Holding on to a partly greasy, partly charged protein surface is a problem of fit and of water: nonpolar groups gain from being covered, but any polar group covered along with them needs a new hydrogen-bond partner. The site considered here is on TsaE, the ATPase subunit of the bacterial tRNA threonylcarbamoyltransferase complex, and the binder is an 85-residue helical miniprotein. All structures and all effects on binding come from computational prediction, and none is measured.

Target sequence: MIIKANLDNLDLVVNEFGDNGIYLLQGDLASGKTTLVNKIANKKLNQKAISPTFSVLNTYKNDTNTIYHYDIYQKGTKVFIENGLFENLFNDGLHLIEWADDDFIKILEQFALEYKIVKISTNNEGRLYEFS

Starting binder: MSDLARLIRALRRLLFYYQFLSDDHPDKVREAREEVRRAARGGDPEIEELLREFEESSNSDPETRERLAERFSEAIRAARRAERA

This is the structural model for those sequences.
């Protein structure tokens, strides 16, 4: 499924995210991954999200929902596991992961954790969001 | 939480500690094994065999450890299929 959107109608993309599950956000630097997460956090929790590039994980929650926002670009999959963060994926909630690599995906499959991939690309009219 | 959901969570925790923490935290591995046993409620002979093989493989070579980890992965997948049925 492919959705074409820009900042003004990004709710079309946000509405495809459930309240639970693992979503791998794929796209180059500046593709809009963190902007999408901020919109999701605002819609579902009325909260602002910021990039977890250096913290690796930011958690946002209210009485009903929890969003876990991960960025493994700086530290990679090995350090993510060594810091005990992988175990967090066993919890209920919405897990949004930026920069997951093939090793990360392999481990998800080893633990039988279901995931969806959201590929974000740009064209001259906005962004394309491909759900698979 | 359903009994199968508890079993799936316990199996994932045991696999995680087995793969990444077993040499450092044997008490956590023991606790995870007990969680699996409780969640299975003594009713699944395949889980009991898996736990027995796990207890007997403590210093096995890398290939043996990889095969046992795959056995845990299959047990998790089987429990997931049962949960969906």
């Amino acid at each position: 499924m492919i959705i074409k959107a820009n900042l003004d109608n990004l709710d079309l993309v946000v509405n495809e995210f459930g309240d639970n599950g693992i979503y791998l956000l794929q796209g180059d630097l500046a593709s809009g991954k963190t902007t999408l997460v901020n919109k999701i956090a605002n819609k579902k929790l009325n909260q602002k999200a910021i990039s977890p590039t250096f913290s690796v994980l930011n958690t946002y929650k209210n009485d009903t929902n929890t969003i876990y926002h991960y960025d493994i670009y700086q530290k990679g999959t090995k350090v993510f596991i060594e810091n005990g963060l992988f175990e967090n994926l066993f919890n209920d909630g919405l897990h949004l992961i930026e920069w997951a690599d093939d090793d990360f995906i392999k481990i998800l499959e080893q633990f039988a954790l279901e995931y969806k991939i959201v590929k974000i690309s740009t064209n001259n009219e906005g962004r394309l969001y491909e759900f698979s | 939480m359903s009994d199968l959901a508890r079993l799936i969570r316990a199996l994932r925790r045991l696999l995680f500690y087995y793969q990444f923490l077993s040499d450092d935290h044997p008490d956590k591995v023991r606790e995870a094994r007990e969680e699996v046993r409780r969640a299975a409620r003594g009713g699944d002979p395949e889980i009991e065999e898996l736990l027995r093989e796990f207890e007997e493989s403590s210093n096995s070579d890398p290939e043996t450890r990889e095969r046992l980890a795959e056995r845990f992965s299959e047990a998790i997948r089987a429990a997931r299929r049962a949960e969906r049925a």

The target's helices present nonpolar Ile81, Phe86, Phe90, Ile107 and Phe111 among polar Glu82, Glu87, Glu109 and Gln110, while its loops add Asn91, Ala112, Leu113 and Glu114. The binder approaches with helices 1 and 4. Every substitution is in the binder, and each mutant is compared with its parent, the best design up to that point.

Arg12→Asp gives a large predicted loss. In the parent, this helix 1 arginine lies against the target's Phe90, Phe111 and Leu113 and hydrogen-bonds to the backbone of Phe111 and Ala112. The mutant cannot be placed on the target with confidence. Aspartate is short, negative and unable to donate hydrogen bonds, so it probably fails at both jobs.

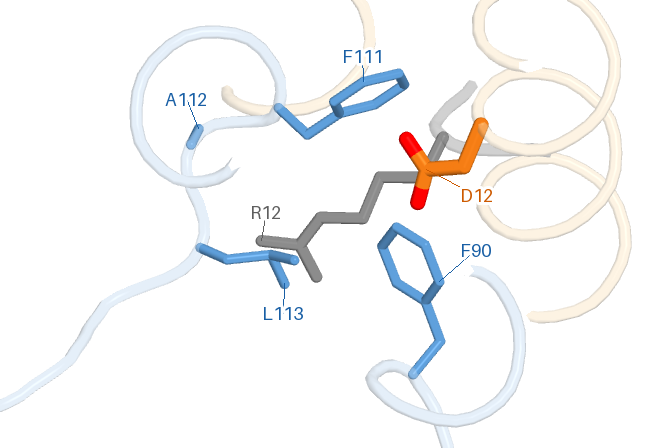
Arg12→Asp beside target Phe90, Phe111, Ala112 and Leu113, with the old side chain gray, the new one orange and target residues blue. These views use one predicted model apiece and draw its polar contacts as dashes; the text counts only contacts that most of the models share.

Leu15→Ile/Tyr17→Ser/Ser73→Leu scores far below the parent. On helix 1, Ile15 keeps the target's Phe111 but loses Gln110, and Ser17 gives up the tyrosine's packing and hydrogen bond with target Glu87. On helix 4, Leu73 rests on Gln110 and Phe111, but cannot make the serine's bond to the Gln110 backbone. The new nonpolar contact may not repay the lost polar ones, though the three effects cannot be separated.

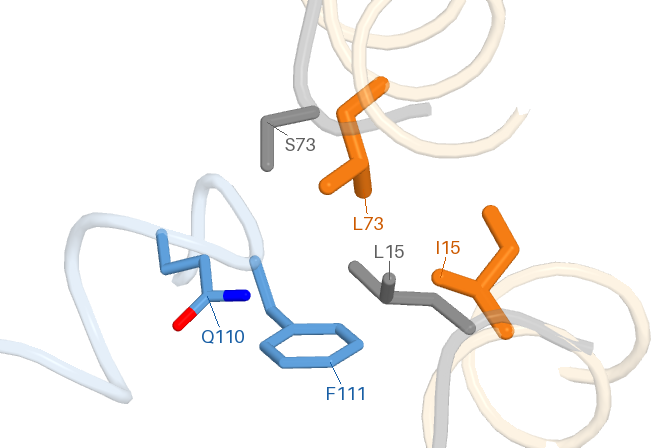
Ser73→Leu and Leu15→Ile with target Gln110 and Phe111.

With Tyr17→Ala/Phe20→Glu/Ala69→Ile, predicted affinity falls. Ala17 no longer reaches the target's Glu87. Phe20, on helix 1, spans target Ile81 and Phe111, whereas Glu20 retains only Ile81 and brings a charge to a greasy patch. Ile69, on helix 4, settles against target Gln110, which the alanine only grazes. Removing two aromatic rings plausibly outweighs that addition.

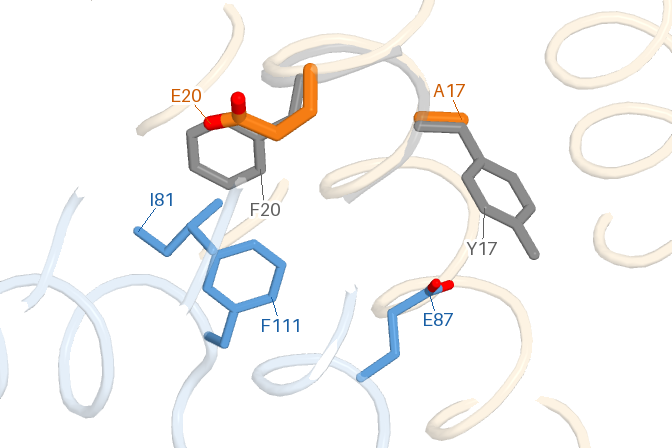
Phe20→Glu and Tyr17→Ala with target Ile81, Glu87 and Phe111.

Arg12→Asn/Phe16→Tyr/Phe20→Ile is predicted to weaken binding. Of the arginine's target partners, Asn12 keeps only Phe90, and the backbone hydrogen bonds disappear. Tyr16, on helix 1, preserves most of the old ring's packing and bonds to the backbone of target Ile81, while Ile20 still covers Ile81 and Phe111. The salt bridge from binder Arg80 to target Glu114 also goes. Position 12 is the natural suspect, but is not isolated here.

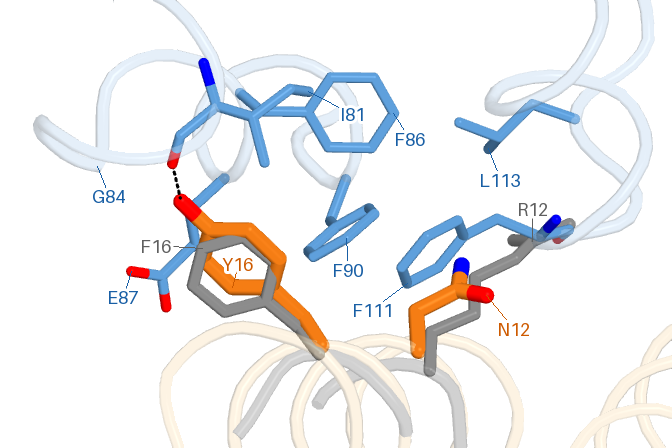
Phe16→Tyr and Arg12→Asn with target Ile81, Phe86, Glu87, Phe90, Phe111 and Leu113.

Arg9→Gln leaves computed binding about level. The helix 1 arginine only brushes the target's Asn91, while glutamine hydrogen-bonds to the backbone of target Phe90. A bond at the rim may gain little, since water offers much the same. The parent is kept.

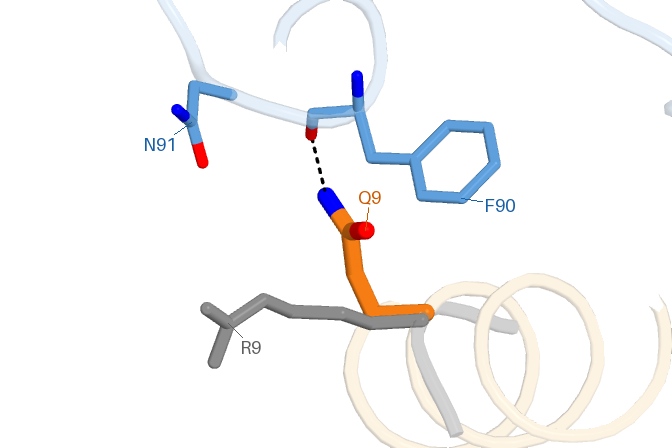
Arg9→Gln near target Phe90 and Asn91.

For Phe16→Gln, computed binding goes up. The phenylalanine contacts the target's Ile81, Phe86, Glu87, Phe90 and Phe111. Glutamine keeps the packing on Phe111 and hydrogen-bonds to both the side chain and backbone of Glu87. Binder Arg13 now leans on Glu87 and Phe90, while Tyr17 lets go of Glu87. A slimmer, more flexible side chain may let the helix seat better, so a longer set of contacts need not mean a better fit. This mutant becomes the parent.

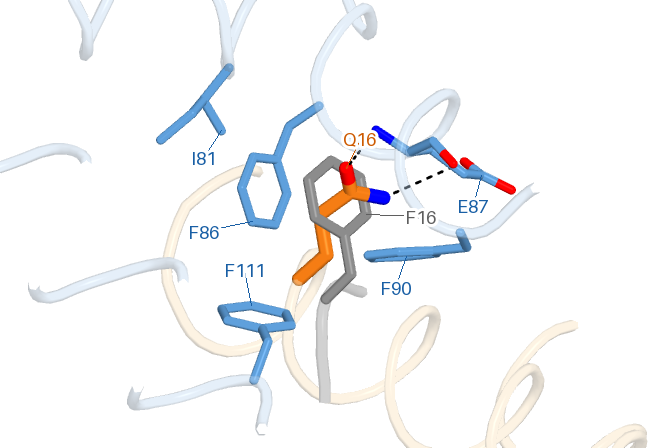
Phe16→Gln among target Ile81, Phe86, Glu87, Phe90 and Phe111.

Arg77→Glu brings a predicted loss. The helix 4 arginine skims the target's Glu109 and Ala112, whereas glutamate packs against Ala112. Packing does not explain the result, but charge may: a carboxylate now sits near acidic Glu109.

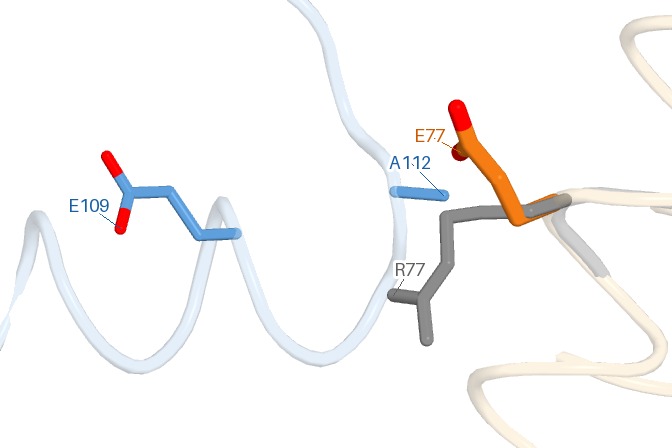
Arg77→Glu near target Glu109 and Ala112.

Phe20→Tyr is predicted to strengthen binding. The ring still lies on the target's Ile81, Ile107 and Phe111, and the side chain now also meets Gln110 and hydrogen-bonds to it. Binder Tyr17 regains its bond to target Glu87. Tyrosine seems suited to a nonpolar patch with a polar edge, because the ring stays covered and the hydroxyl finds a partner. Tyr20 is carried forward with Gln16.

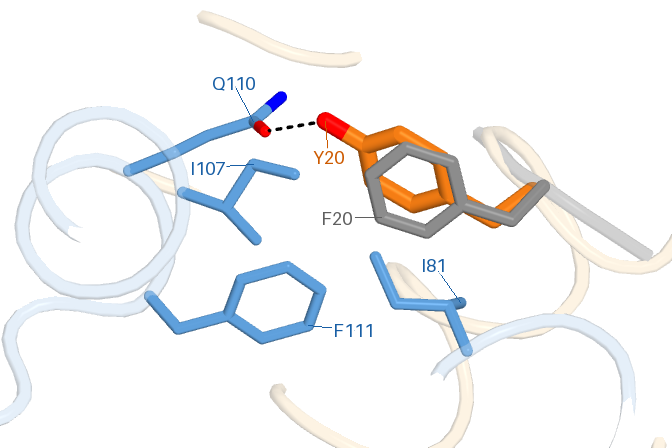
Phe20→Tyr with target Ile81, Ile107, Gln110 and Phe111.

Predicted affinity falls sharply with Leu15→Arg. The leucine fits against the target's Gln110 and Phe111, and with arginine there is no reliable bound arrangement. A long, charged side chain probably cannot be accommodated in this close, nonpolar contact.

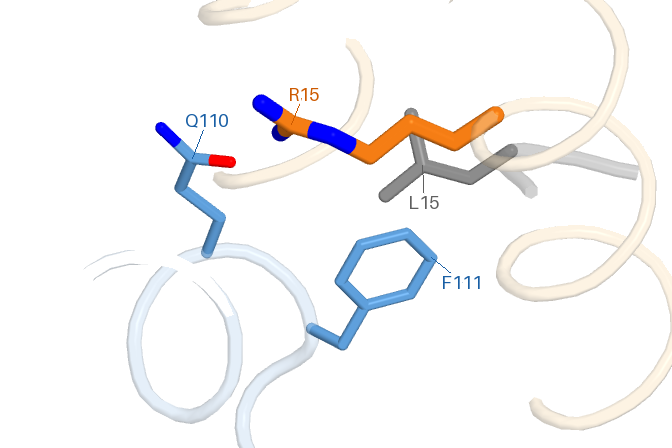
Leu15→Arg beside target Gln110 and Phe111.

Arg77→Lys scores about even with the parent, which stays. Both side chains make only glancing contact with the target's Glu109, Gln110 and Ala112. Keeping the positive charge appears to be enough.

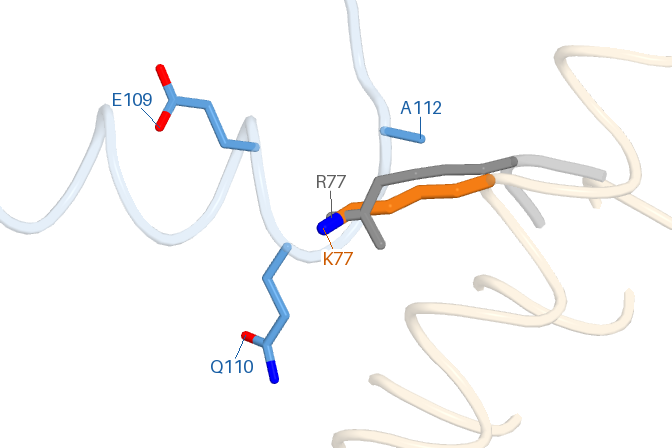
Arg77→Lys near target Glu109, Gln110 and Ala112.

With Arg77→Asn, computed binding goes down. The shorter, neutral side chain grazes only the target's Ala112. A salt bridge that binder Arg9 makes to target Glu87 in this parent is lost, but the lysine mutant loses it too. Taken together, the variants at position 77 suggest that a long, positive side chain helps even without close contact.

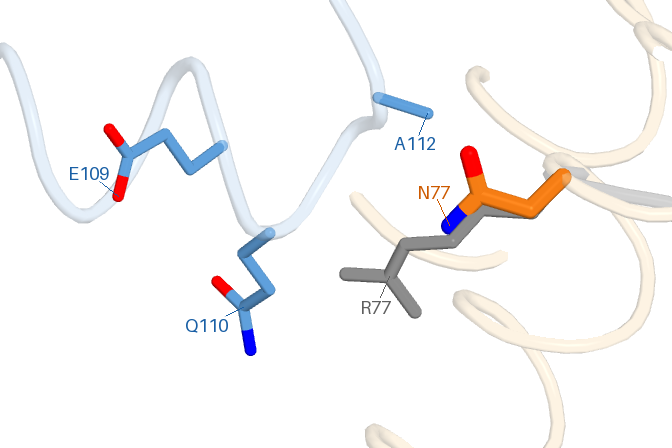
Arg77→Asn near target Glu109, Gln110 and Ala112.

Arg9→Tyr makes no appreciable predicted difference. The arginine's salt bridge to target Glu87 and hydrogen bond to Asn91 give way to a hydrogen bond to Glu87 and packing on Phe90. Position 9 seems to accept quite different chemistries, and the parent's arginine remains.

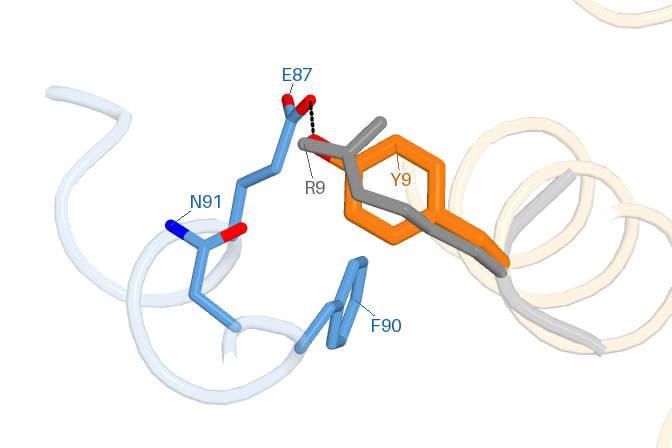
Arg9→Tyr with target Glu87, Phe90 and Asn91.

Leu15→Arg/Tyr20→His/Ala69→Ser produces a large predicted loss. In the parent all three positions border the target's Gln110, and Leu15 and Tyr20 also cover Phe111. The mutant has no dependable placement. Arg15 alone has the same effect, so little can be learned about His20 or Ser69.

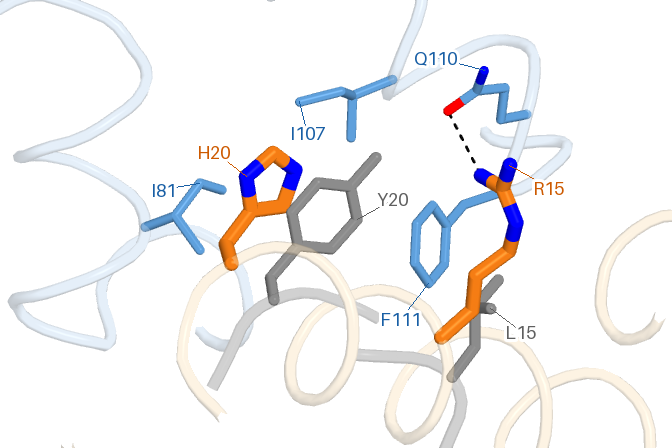
Tyr20→His and Leu15→Arg with target Ile81, Ile107, Gln110 and Phe111.

Computed binding is essentially unchanged by Ser58→Leu. Neither residue at this loop position makes lasting contact with the target, which probably explains the indifference. The serine is retained.

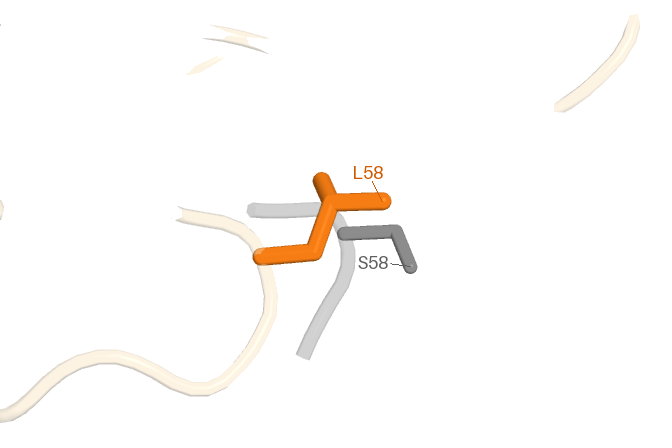
Ser58→Leu, with no target residue close enough to be drawn.

Ala69→Leu scores below the parent. Like alanine, leucine makes only marginal contact with the target's Gln110. Meanwhile binder Tyr17 loses its hydrogen bond to target Glu87, and Tyr20 its packing on Gln110. The extra bulk may disturb the interface, although the local contacts do not show how.

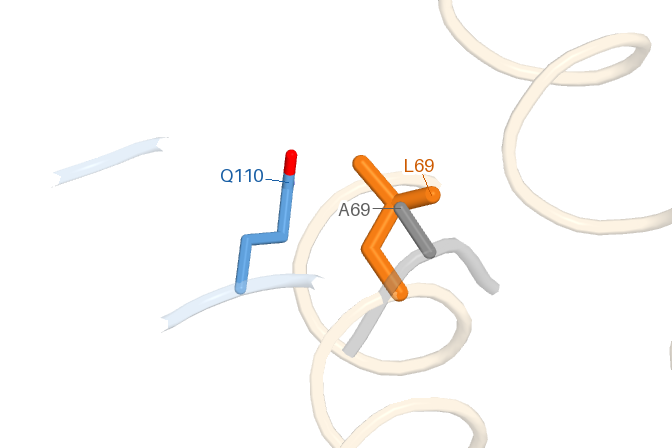
Ala69→Leu beside target Gln110.

Gln16→Leu/Ala40→Leu/Arg77→Lys yields a predicted gain. Leu16 trades the glutamine's hydrogen bonds for packing across the target's Glu87, Phe90 and Phe111. Position 40, on helix 2, has no stable target contact before or after, and Lys77 stays at the fringe. Binder Tyr17 and Ser73 add packing on target Glu87 and Gln110 respectively, while Arg9 loses its salt bridge and Tyr20 its packing on Gln110. Leucine may combine the smaller size of glutamine with a better match to the aromatic rings. Lys77 alone is neutral, but a contribution from Leu40 cannot be excluded. All three are kept.

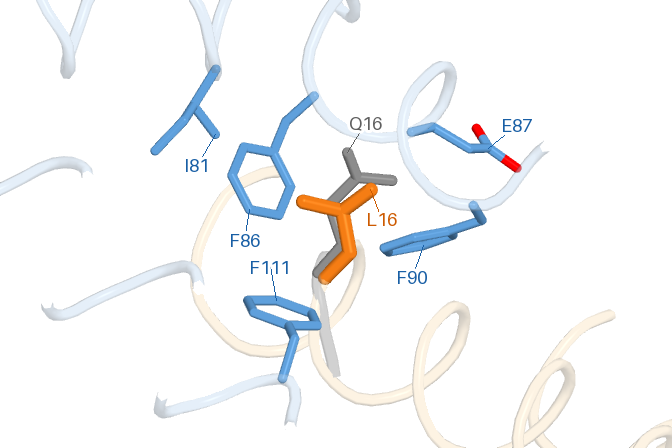
Gln16→Leu among target Ile81, Phe86, Glu87, Phe90 and Phe111.

This mutant is the best overall, with a confidently modelled interface and predicted binding far above that of the start. It differs from the start by Phe16→Leu/Phe20→Tyr/Ala40→Leu/Arg77→Lys.

Final binder: MSDLARLIRALRRLLLYYQYLSDDHPDKVREAREEVRRALRGGDPEIEELLREFEESSNSDPETRERLAERFSEAIKAARRAERA

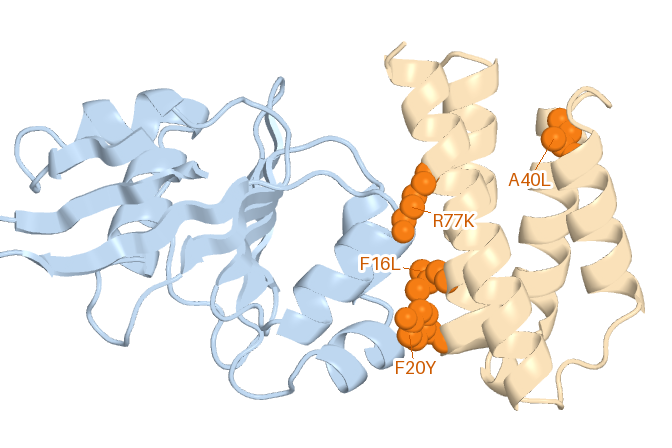
The whole final complex, with the target pale blue, the binder pale orange and the side chains that differ from the start as orange spheres.

For this target, the predictions favor a helix 1 that covers Phe90 and Phe111 while satisfying the polar groups around them. Binder position 12 suits arginine, which both packs and bonds to the target backbone, and position 15 suits leucine. Position 16 prefers a medium-sized side chain to phenylalanine, with leucine in the best design. Position 20 favors tyrosine, its ring on target Ile81, Ile107 and Phe111 and its hydroxyl available to Gln110.

Around this core, the best model pairs binder Arg13 and Tyr17 with target Glu87, Ser73 with the Gln110 backbone, and Arg80 and Arg84 with Glu114, though none of these is tested alone. Position 77 favors arginine or lysine, while positions 9 and 58 tolerate the substitutions tried. The predictions argue against aspartate at 12, arginine at 15, leucine in place of the small alanine at 69, and loss of the positive charge at 77.